# Design review of a nanobody against a gammaproteobacterial carboxyltransferase domain-containing protein

Target sequence: MHINVKDAGEQAVILYLDDVPTEQSIGQLKVLVEIIQEALDDDLIDTIPSYQSVLVQFNPLTTDHQRVSHRIQSALAQRRYNPPVHTRSQIVRLPVYYDVSVGPDLERIARHHQCEIEQVIERHCMNIYHIYAIGFAPGFAYLGHVDDAIAMPRLEHPRAQVPAGSVAIADHQTAVYPKASPGGWNLIGRCPSPLFQPQQAHSLPFSVGDRIQFMPISQQEFLDLGGSLDDV

Starting nanobody, numbered sequentially along the chain: QVQLQESGGGLVQPGGSLRLSCAASGFILKDYLTSWVRQAPGEGREWVSSIFSKSGSTYYADSVKGRFTIARDNVKNTLYLLMDSLKSDDTAVYYCARFSASRSVSSSWGQGTQVTVSS

Structure prediction before any mutation:
């Protein structure tokens, strides 16, 4: 595990996983987050994993960049032979209401790939995804690898407002929008937005190292899980 | 086959506490997204709390956050809702629900248990 540590503003460092293939980096990021949490304990404010990196936010009143870097590097060296093996991935199933009313790009994707909307939904929900990155925005996770048969370039003209909970595809990635925002991803469905609460690090139904599968739900199930269709 | 049976409701004073139980049979609770949903008289159903299948991540409606705790006992195959600091607005029938695992399987619900918080 080759880790480069760089300073990031006044109270953070970024750890980069150099020369690690994508699938291995997902498992190594989960282990790295656990090591950081143990090494920094009370001095740690947050860990924010991304594609092949972890942002480590620390308490600048009790520690500094050099102490944080040294403690992390020491912990990595100590645990090389016997990391805690919580790399066993779980499949976390996310509920999605797939319908053209909340997924207006379903028809475009189907036409582009010369298939039926049901085939787009089936290929999206049957595939198992890995977390490539968690963005700096809370709750936004980039998942891959989307099946080539349903992959779709971003919209030429992004929407001014993408509703919270929207499930979307861009190229070979898929994600759930944790809050309403502008966006150019192709919308195919909607998760109940209360299941994505972006105010806290523990608001996600999954962690780095988990595998994700989307589970189709009915409109009534979507509403009963706190979903909203007021904008439809 | 699939059955959900709620219990533990009753009459309680404001500020009081209750523990609701939902005994599940015919399926393994931890394999499904399971939830508490409530319905006050004359109102639609209101989502209260959910616990994700294997991850065990928990989520709460804003109206109950900090007061209610959803929990799962995998040995007893039982879902719980621990309710503290109860208010009159919490008066409702509380339902335990298992949500779909696939497109061909619909949700399953219990018969509900009444919680009444006196004025």
């Amino acid at each position: 595990m080759h880790i480069n540590v760089k300073d990031a503003g006044e109270q953070a460092v970024i750890l980069y996983l150099d020369d690690v293939p994508t699938e291995q980096s997902i498992g190594q990021l989960k282990v790295l987050v656990e090591i950081i949490q143990e090494a920094l304990d009370d001095d740690l404010i947050d860990t924010i994993p991304s594609y092949q990196s972890v942002l480590v936010q620390f308490n600048p009143l009790t520690t500094d960049h050099q102490r944080v870097s040294h403690r992390i590097q020491s912990a990595l060296a100590q645990r090389r032979y016997n990391p805690p093996v919580h790399t066993r991935s779980q499949i976390v199933r996310l509920p999605v209401y797939y319908d053209v009313s909340v997924g207006p790009d379903l028809e475009r994707i189907a036409r582009h790939h010369q298939c039926e909307i049901e085939q787009v939904i089936e290929r999206h929900c049957m595939n198992i995804y890995h977390i490539y990155a968690i963005g700096f925005a809370p709750g936004f996770a980039y998942l891959g690898h989307v099946d080539d048969a349903i992959a779709m370039p971003r919209l030429e003209h992004p929407r001014a407002q993408v509703p919270a909970g929207s499930v979307a595809i861009a190229d070979h990635q898929t994600a759930v929008y944790p809050k309403a925002s502008p966006g150019g991803w192709n919308l195919i469905g909607r998760c109940p937005s209360p299941l994505f609460q972006p105010q806290q690090a523990h608001s996600l139904p999954f962690s780095v190292g988990d595998r994700i599968q989307f589970m189709p739900i009915s409109q009534q199930e979507f509403l009963d899980l706190g979903g909203s269709l007021d904008d439809v | 086959q699939v059955q959900l049976q709620e219990s533990g409701g009753g009459l309680v004073q404001p500020g009081g506490s209750l523990r609701l139980s939902c005994a599940a049979s015919g399926f393994i609770l931890k394999d499904y997204l399971t939830s508490w949903v409530r319905q006050a008289p004359g109102e639609g159903r209101e989502w209260v709390s959910s616990i994700f299948s294997k991850s065990g991540s928990t989520y709460y409606a804003d109206s109950v956050k900090g007061r209610f705790t959803i929990a799962r006992d995998n040995v007893k195959n039982t879902l719980y809702l621990l309710m503290d600091s109860l208010k009159s607005d919490d008066t409702a029938v509380y339902y335990c629900a298992r949500f779909s695992a696939s497109r061909s399987v619909s949700s399953s619900w219990g018969q509900g248990t009444q919680v009444t918080v006196s004025s």

Binding was never measured; all structures and outcomes here are computed predictions.

## Serine 35 to alanine and serine 50 to phenylalanine

The binder's Ser35, in CDR1, grazed target Leu225, while Ser50, in CDR2, grazed target Leu195 and Leu225. With both changed, the variant was predicted to bind far more poorly than the starting design, which remained the working design. It could not be placed reliably on the target. Phenylalanine may have crowded the leucines, but neither change was tested alone.

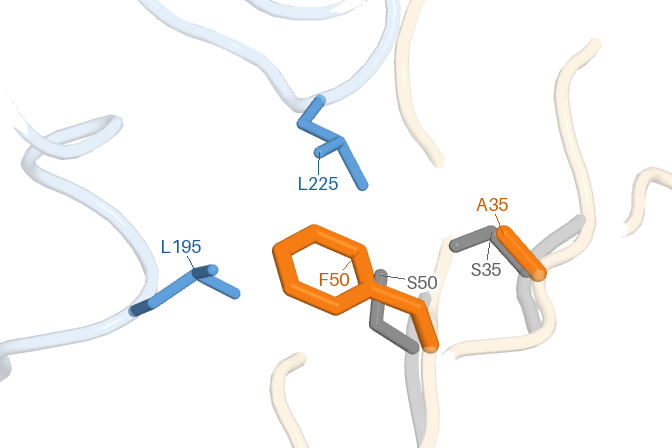
Serine 35 to alanine and serine 50 to phenylalanine, overlaid on the earlier pose, with old side chains gray, new ones orange, and target Leu195 and Leu225 blue. In every panel, a dashed line is a polar contact in that particular model; the text goes by what most predictions agree on, which may be fewer bonds.

## Leucine 33 to phenylalanine

Leu33, in CDR1, rested against target Pro95 and Leu225. With phenylalanine there, the variant behaved in the prediction as a severely compromised binder. No dependable pose emerged, possibly because the ring was too large for this nonpolar spot.

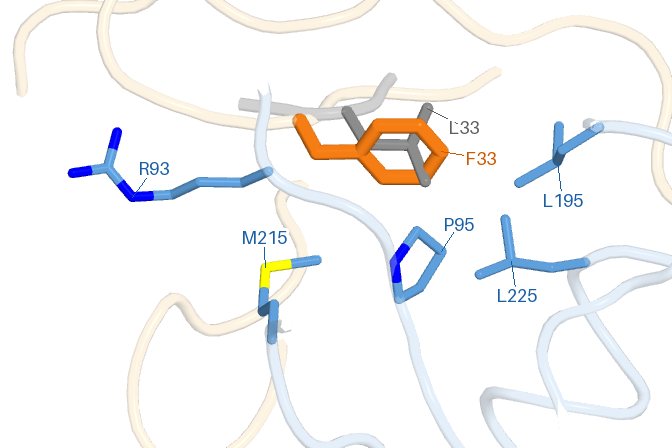
Leucine 33 to phenylalanine, beside target Pro95, Met215 and Leu225.

## Tyrosine 59 to isoleucine

Tyr59, in CDR2, lay against target Leu195, Gln197 and Ser203 and hydrogen-bonded to the Ser203 backbone. The computed verdict on isoleucine was strongly destabilizing for binding. The pose became uncertain; a short, branched side chain probably could not stand in for a flat ring with a polar group.

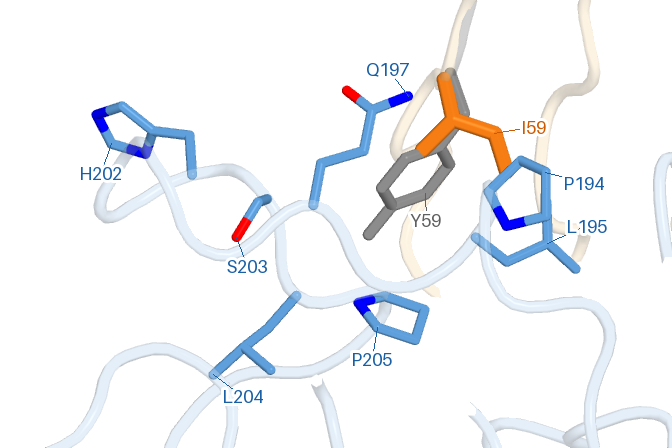
Tyrosine 59 to isoleucine, overlaid on the earlier pose near target Leu195, Gln197 and Ser203.

## Leucine 33 to isoleucine

This change kept the size of the binder side chain that met target Pro95 and Leu225 but moved its branch point. The variant was predicted to be a far poorer binder than the working design. It had no reliable placement, suggesting that shape mattered here as well as hydrophobicity.

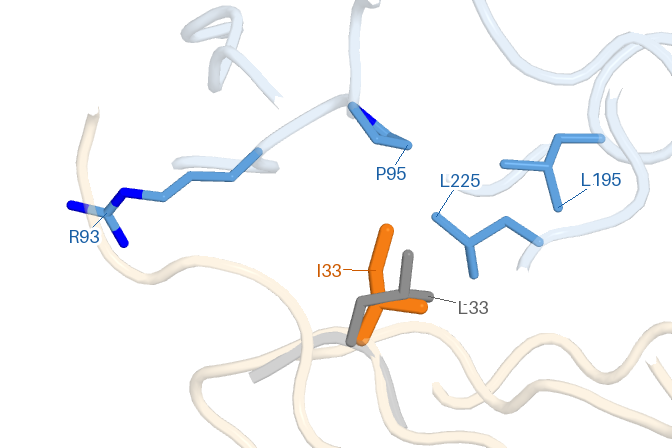
Leucine 33 to isoleucine, beside target Pro95 and Leu225.

## Leucine 33 to glutamate and tyrosine 59 to tryptophan

Binder Leu33 sat on target Pro95 and Leu225, and binder Tyr59 on target Leu195, Gln197 and Ser203. The double variant was modelled as a badly compromised binder, without a trustworthy pose. Putting a charge against nonpolar side chains was a plausible cause, though its effect could not be separated from the tryptophan's.

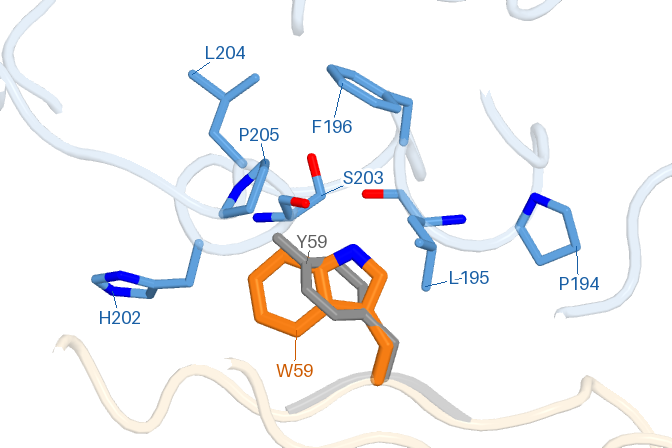
Tyrosine 59 to tryptophan, overlaid on the earlier pose near target Leu195, Ser203 and Pro205.

## Phenylalanine 52 to tyrosine

Phe52, in CDR2, nestled among target Leu94, Pro95, Leu195 and Pro205. Adding a hydroxyl was computed to be strongly stabilizing for binding, and this variant became the working design.

Tyr52 still leaned on target Leu94, Leu195 and Pro205 and now hydrogen-bonded to the Leu195 backbone. The binder's framework Trp47 also gained packing against that leucine. The likely benefit was satisfying a polar backbone group while keeping a ring in the hydrophobic patch.

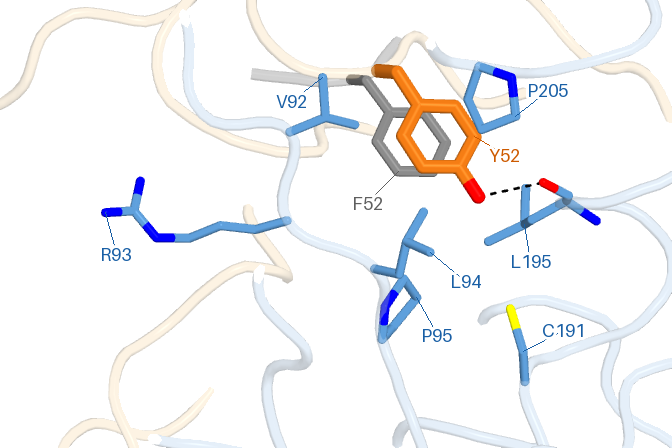
Phenylalanine 52 to tyrosine, among target Leu94, Pro95, Leu195 and Pro205.

## Phenylalanine 99 to tryptophan

Phe99, in CDR3, lay across the target's helical residues Glu221, Asp224 and Leu225. Tryptophan gave a better predicted binder and was carried forward alongside Tyr52.

Trp99 touched the same residues, while binder Arg103 came away from target Pro216. The contacts alone did not explain the gain, although the broader ring may have covered the helix face more fully.

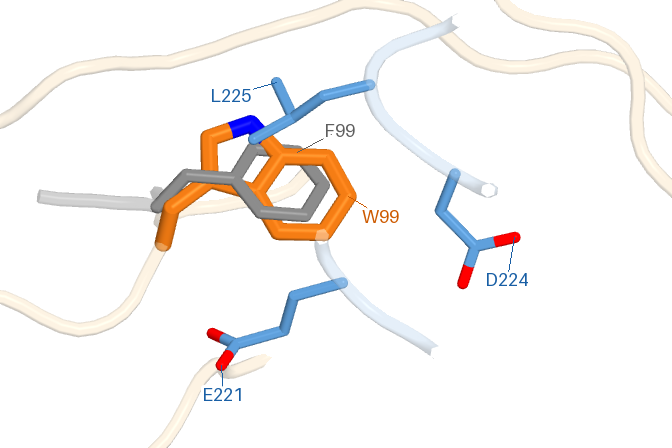
Phenylalanine 99 to tryptophan, against target Glu221, Asp224 and Leu225.

## Tyrosine 52 to phenylalanine and alanine 101 to serine

Binder Tyr52 combined ring packing with its bond to the target's Leu195 backbone, and Ala101, in CDR3, brushed target Met215. The variant behaved as a compromised binder in the prediction and was dropped.

Phe52 kept the packing and added target Val92, but the hydrogen bond disappeared, as did binder Trp47's contact with target Leu195. Ser101 only skimmed target Arg93 and Met215. The result fitted the hydroxyl's earlier benefit, though the serine may have contributed.

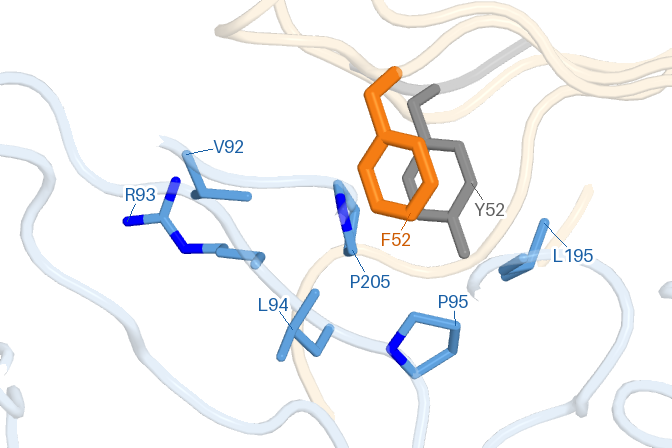
Tyrosine 52 to phenylalanine, among target Val92, Leu94, Leu195 and Pro205.

## Serine 55 to asparagine and serine 107 to phenylalanine

Ser55, in CDR2, lightly touched target Gln90, Val92 and Pro205, and Ser107, in CDR3, rested on target Glu221. Together the changes were computed to be strongly destabilizing for binding, and neither was kept.

Phe107 spread over target Glu221, Asp224 and Leu225, Asn55 grazed target His202, Leu204 and Pro205, and the nanobody shifted. Despite some new contacts, binder Leu33, Trp47 and Tyr52 lost their packing against target Pro95, Leu195 and Leu94, respectively. A second ring on the surface occupied by binder Trp99 may have forced the shift, but the changes were not separated.

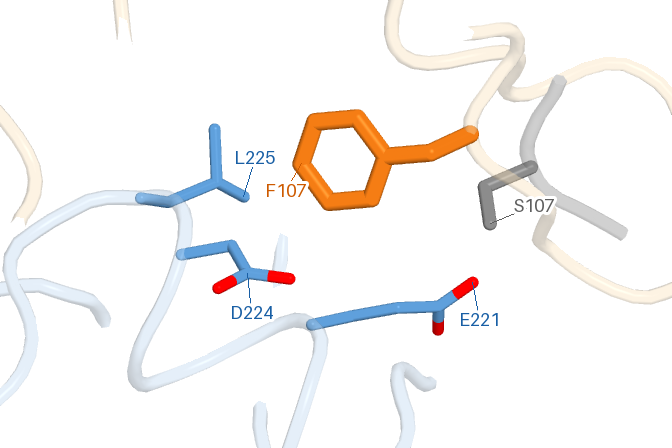
Serine 107 to phenylalanine, against target Glu221, Asp224 and Leu225.

## Alanine 101 to glycine

Binder Ala101 made only glancing contact with target Met215. The glycine variant was predicted to be on par with the working design and was not adopted. Gly101 brushed target Met215 and Pro216, and binder Ser100 lost its hydrogen bond to target Glu221. Neither that bond nor the methyl group seemed to contribute much.

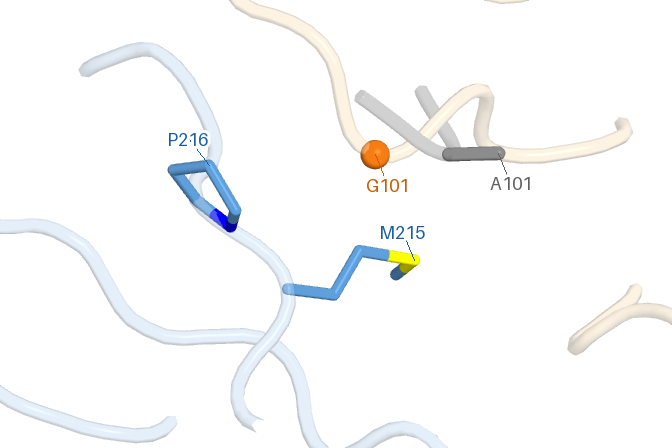
Alanine 101 to glycine, near target Met215 and Pro216.

## Tyrosine 59 to histidine

In the working design, Tyr59 leaned on target Leu195. The histidine variant was modelled as an equivalent binder, so tyrosine stayed. His59 preserved that packing and hydrogen-bonded to the backbone of target Pro194. Given the isoleucine result, a flat, polar ring appeared to be the useful feature.

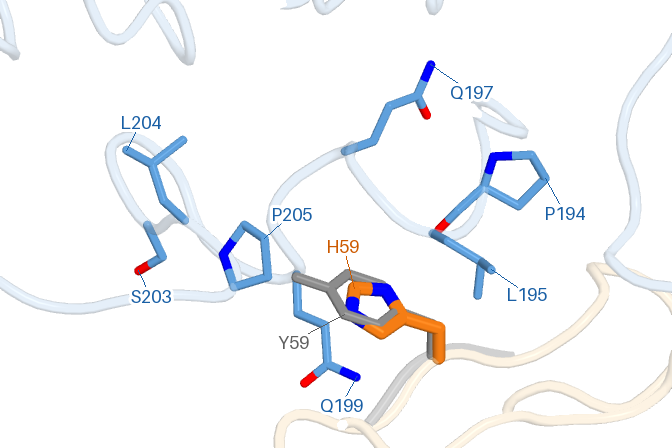
Tyrosine 59 to histidine, near target Pro194 and Leu195.

## Tryptophan 99 to tyrosine

Binder Trp99 covered target Glu221, Asp224 and Leu225. The computed verdict on tyrosine was strongly destabilizing for binding.

Tyr99 no longer packed against target Asp224, and binder Ser100 lost its bond to target Glu221. New packing by binder Tyr52 and Ala101 did not compensate. Reduced coverage of the helix was a likely cause, perhaps compounded by a poorly accommodated hydroxyl.

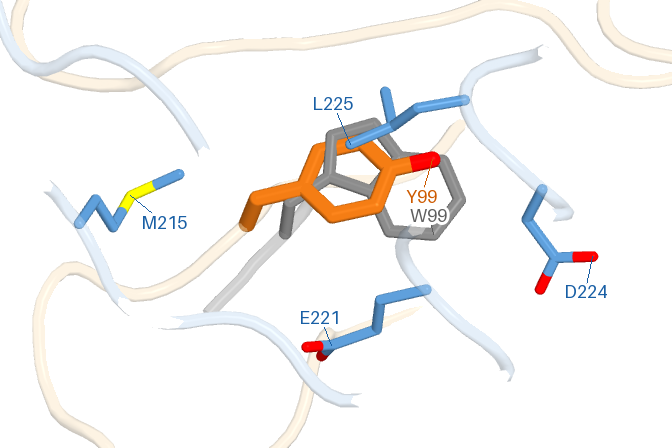
Tryptophan 99 to tyrosine, beside target Glu221, Asp224 and Leu225.

## Tryptophan 99 to methionine

Here a flexible chain replaced the binder's ring over target Glu221, Asp224 and Leu225. The variant was predicted to bind more poorly, and tryptophan stayed.

Met99 also gave up target Asp224, although binder Arg103 regained target Pro216. This again pointed to helix coverage, but the contacts did not clearly explain why methionine cost less than tyrosine.

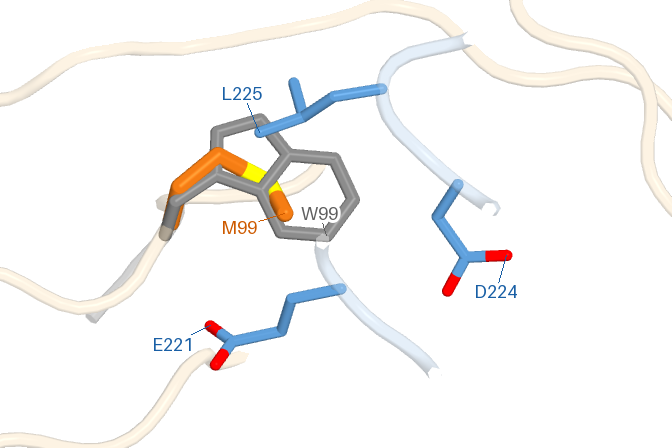
Tryptophan 99 to methionine, beside target Glu221, Asp224 and Leu225.

## Alanine 101 to glycine and valine 105 to glycine

Within CDR3, Ala101 grazed target Met215, and Val105 had no consistent contact with the target. The variant behaved as an improved binder in the prediction, and both glycines entered the working design.

Gly101 only skimmed target Arg93, Met215 and Pro216, and Gly105 target Ser218 and Glu221, but their neighbours formed new hydrogen bonds. Binder Ser100 traded its bond to target Glu221 for one from its own backbone to target Arg93. Binder Ser102 paired backbone to backbone with target Pro216, and binder Arg103 bonded to the backbone of target Tyr98.

Because Gly101 alone had been neutral, Gly105 appeared necessary, whether by itself or in combination. Glycine permits unusual backbone angles, which probably let the loop settle against the target.

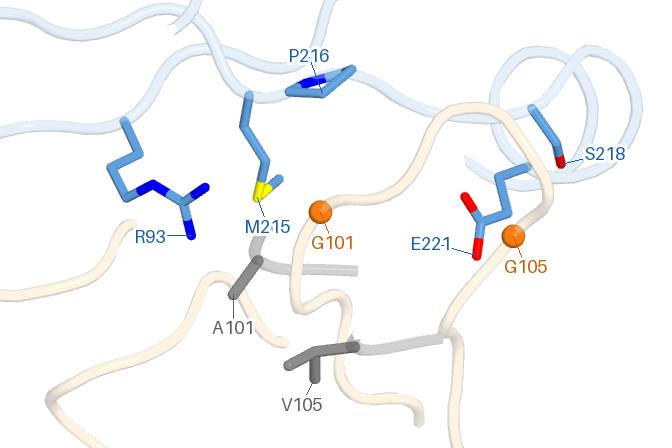
Alanine 101 to glycine and valine 105 to glycine, near target Arg93, Met215, Pro216, Ser218 and Glu221.

## Lysine 54 to serine and serine 102 to isoleucine

Lys54, in CDR2, rested on target Gln90, and Ser102, in CDR3, held the backbone bond to target Pro216. The pair was computed to be neutral for binding and was not retained.

Both interactions survived. Ile102 added packing against target Pro216, Ile217 and Ser218, and binder Arg103 gained a salt bridge to target Glu122. However, the loop's bonds to target Arg93 and Tyr98 vanished, and binder Ser57 left target Pro205, so gains and losses may have cancelled.

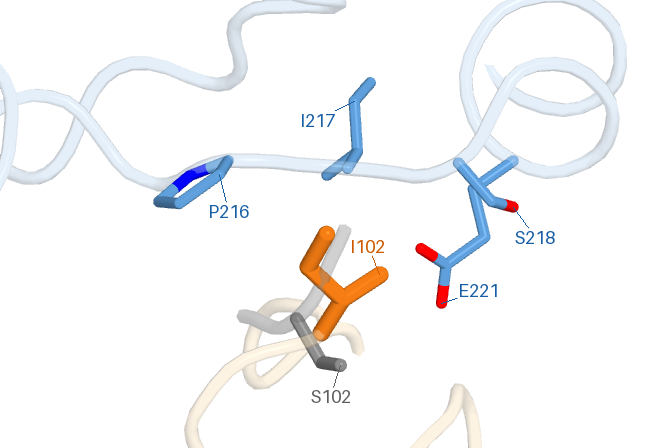
Serine 102 to isoleucine, beside target Pro216, Ile217 and Ser218.

## Lysine 54 to arginine

Binder Lys54 lay against target Gln90. With arginine there, predicted binding was on par with the working design, which kept lysine. Arg54 made the same contact, as serine had, suggesting an undemanding position.

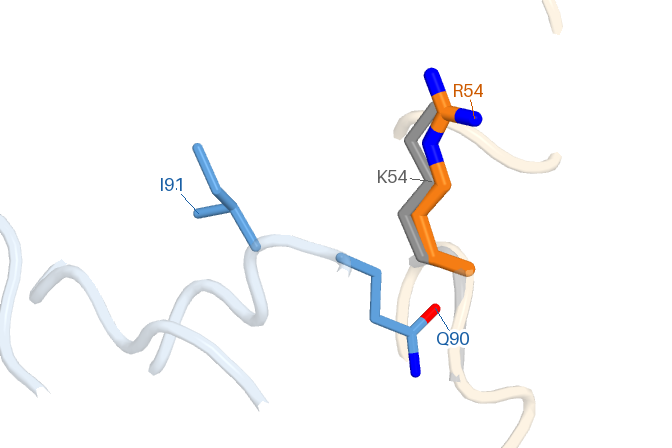
Lysine 54 to arginine, near target Gln90 and Ile91.

## The final design and what the target wants

The best design combined phenylalanine 52 to tyrosine, phenylalanine 99 to tryptophan, alanine 101 to glycine and valine 105 to glycine. It was predicted to bind far better than the starting nanobody, with a confidently modelled interface.

Final sequence: QVQLQESGGGLVQPGGSLRLSCAASGFILKDYLTSWVRQAPGEGREWVSSIYSKSGSTYYADSVKGRFTIARDNVKNTLYLLMDSLKSDDTAVYYCARWSGSRSGSSSWGQGTQVTVSS

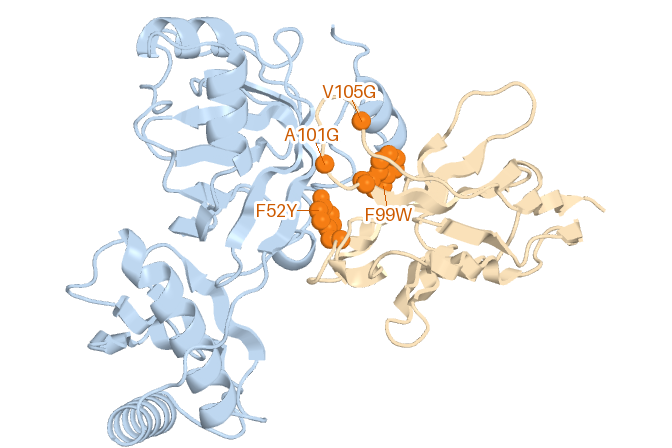
The final complex, with the target pale blue, the binder pale orange and the changed side chains as orange spheres.

The predictions favored a close fit to the hydrophobic surface formed by target Leu94, Pro95, Leu195, Pro205 and Leu225. On the binder, that meant leucine at 33, tyrosine at 52 to reach the target backbone, tyrosine or histidine at 59, and tryptophan at 99 across the helix. Framework Trp47 also lay on this surface, while binder Arg45 formed a salt bridge with target Asp224 and binder Trp109 packed against it; none of these framework residues was varied.

In CDR3, the predictions favored glycines at 101 and 105 together, with the loop making backbone hydrogen bonds and its Arg103 forming a salt bridge to target Glu118. Binder position 54 appeared tolerant. They disfavored phenylalanine or isoleucine at 33, isoleucine at 59, and tyrosine or methionine at 99. Glutamate at 33 and phenylalanine at 50 or 107 were also suspect, though each was tested only alongside another change.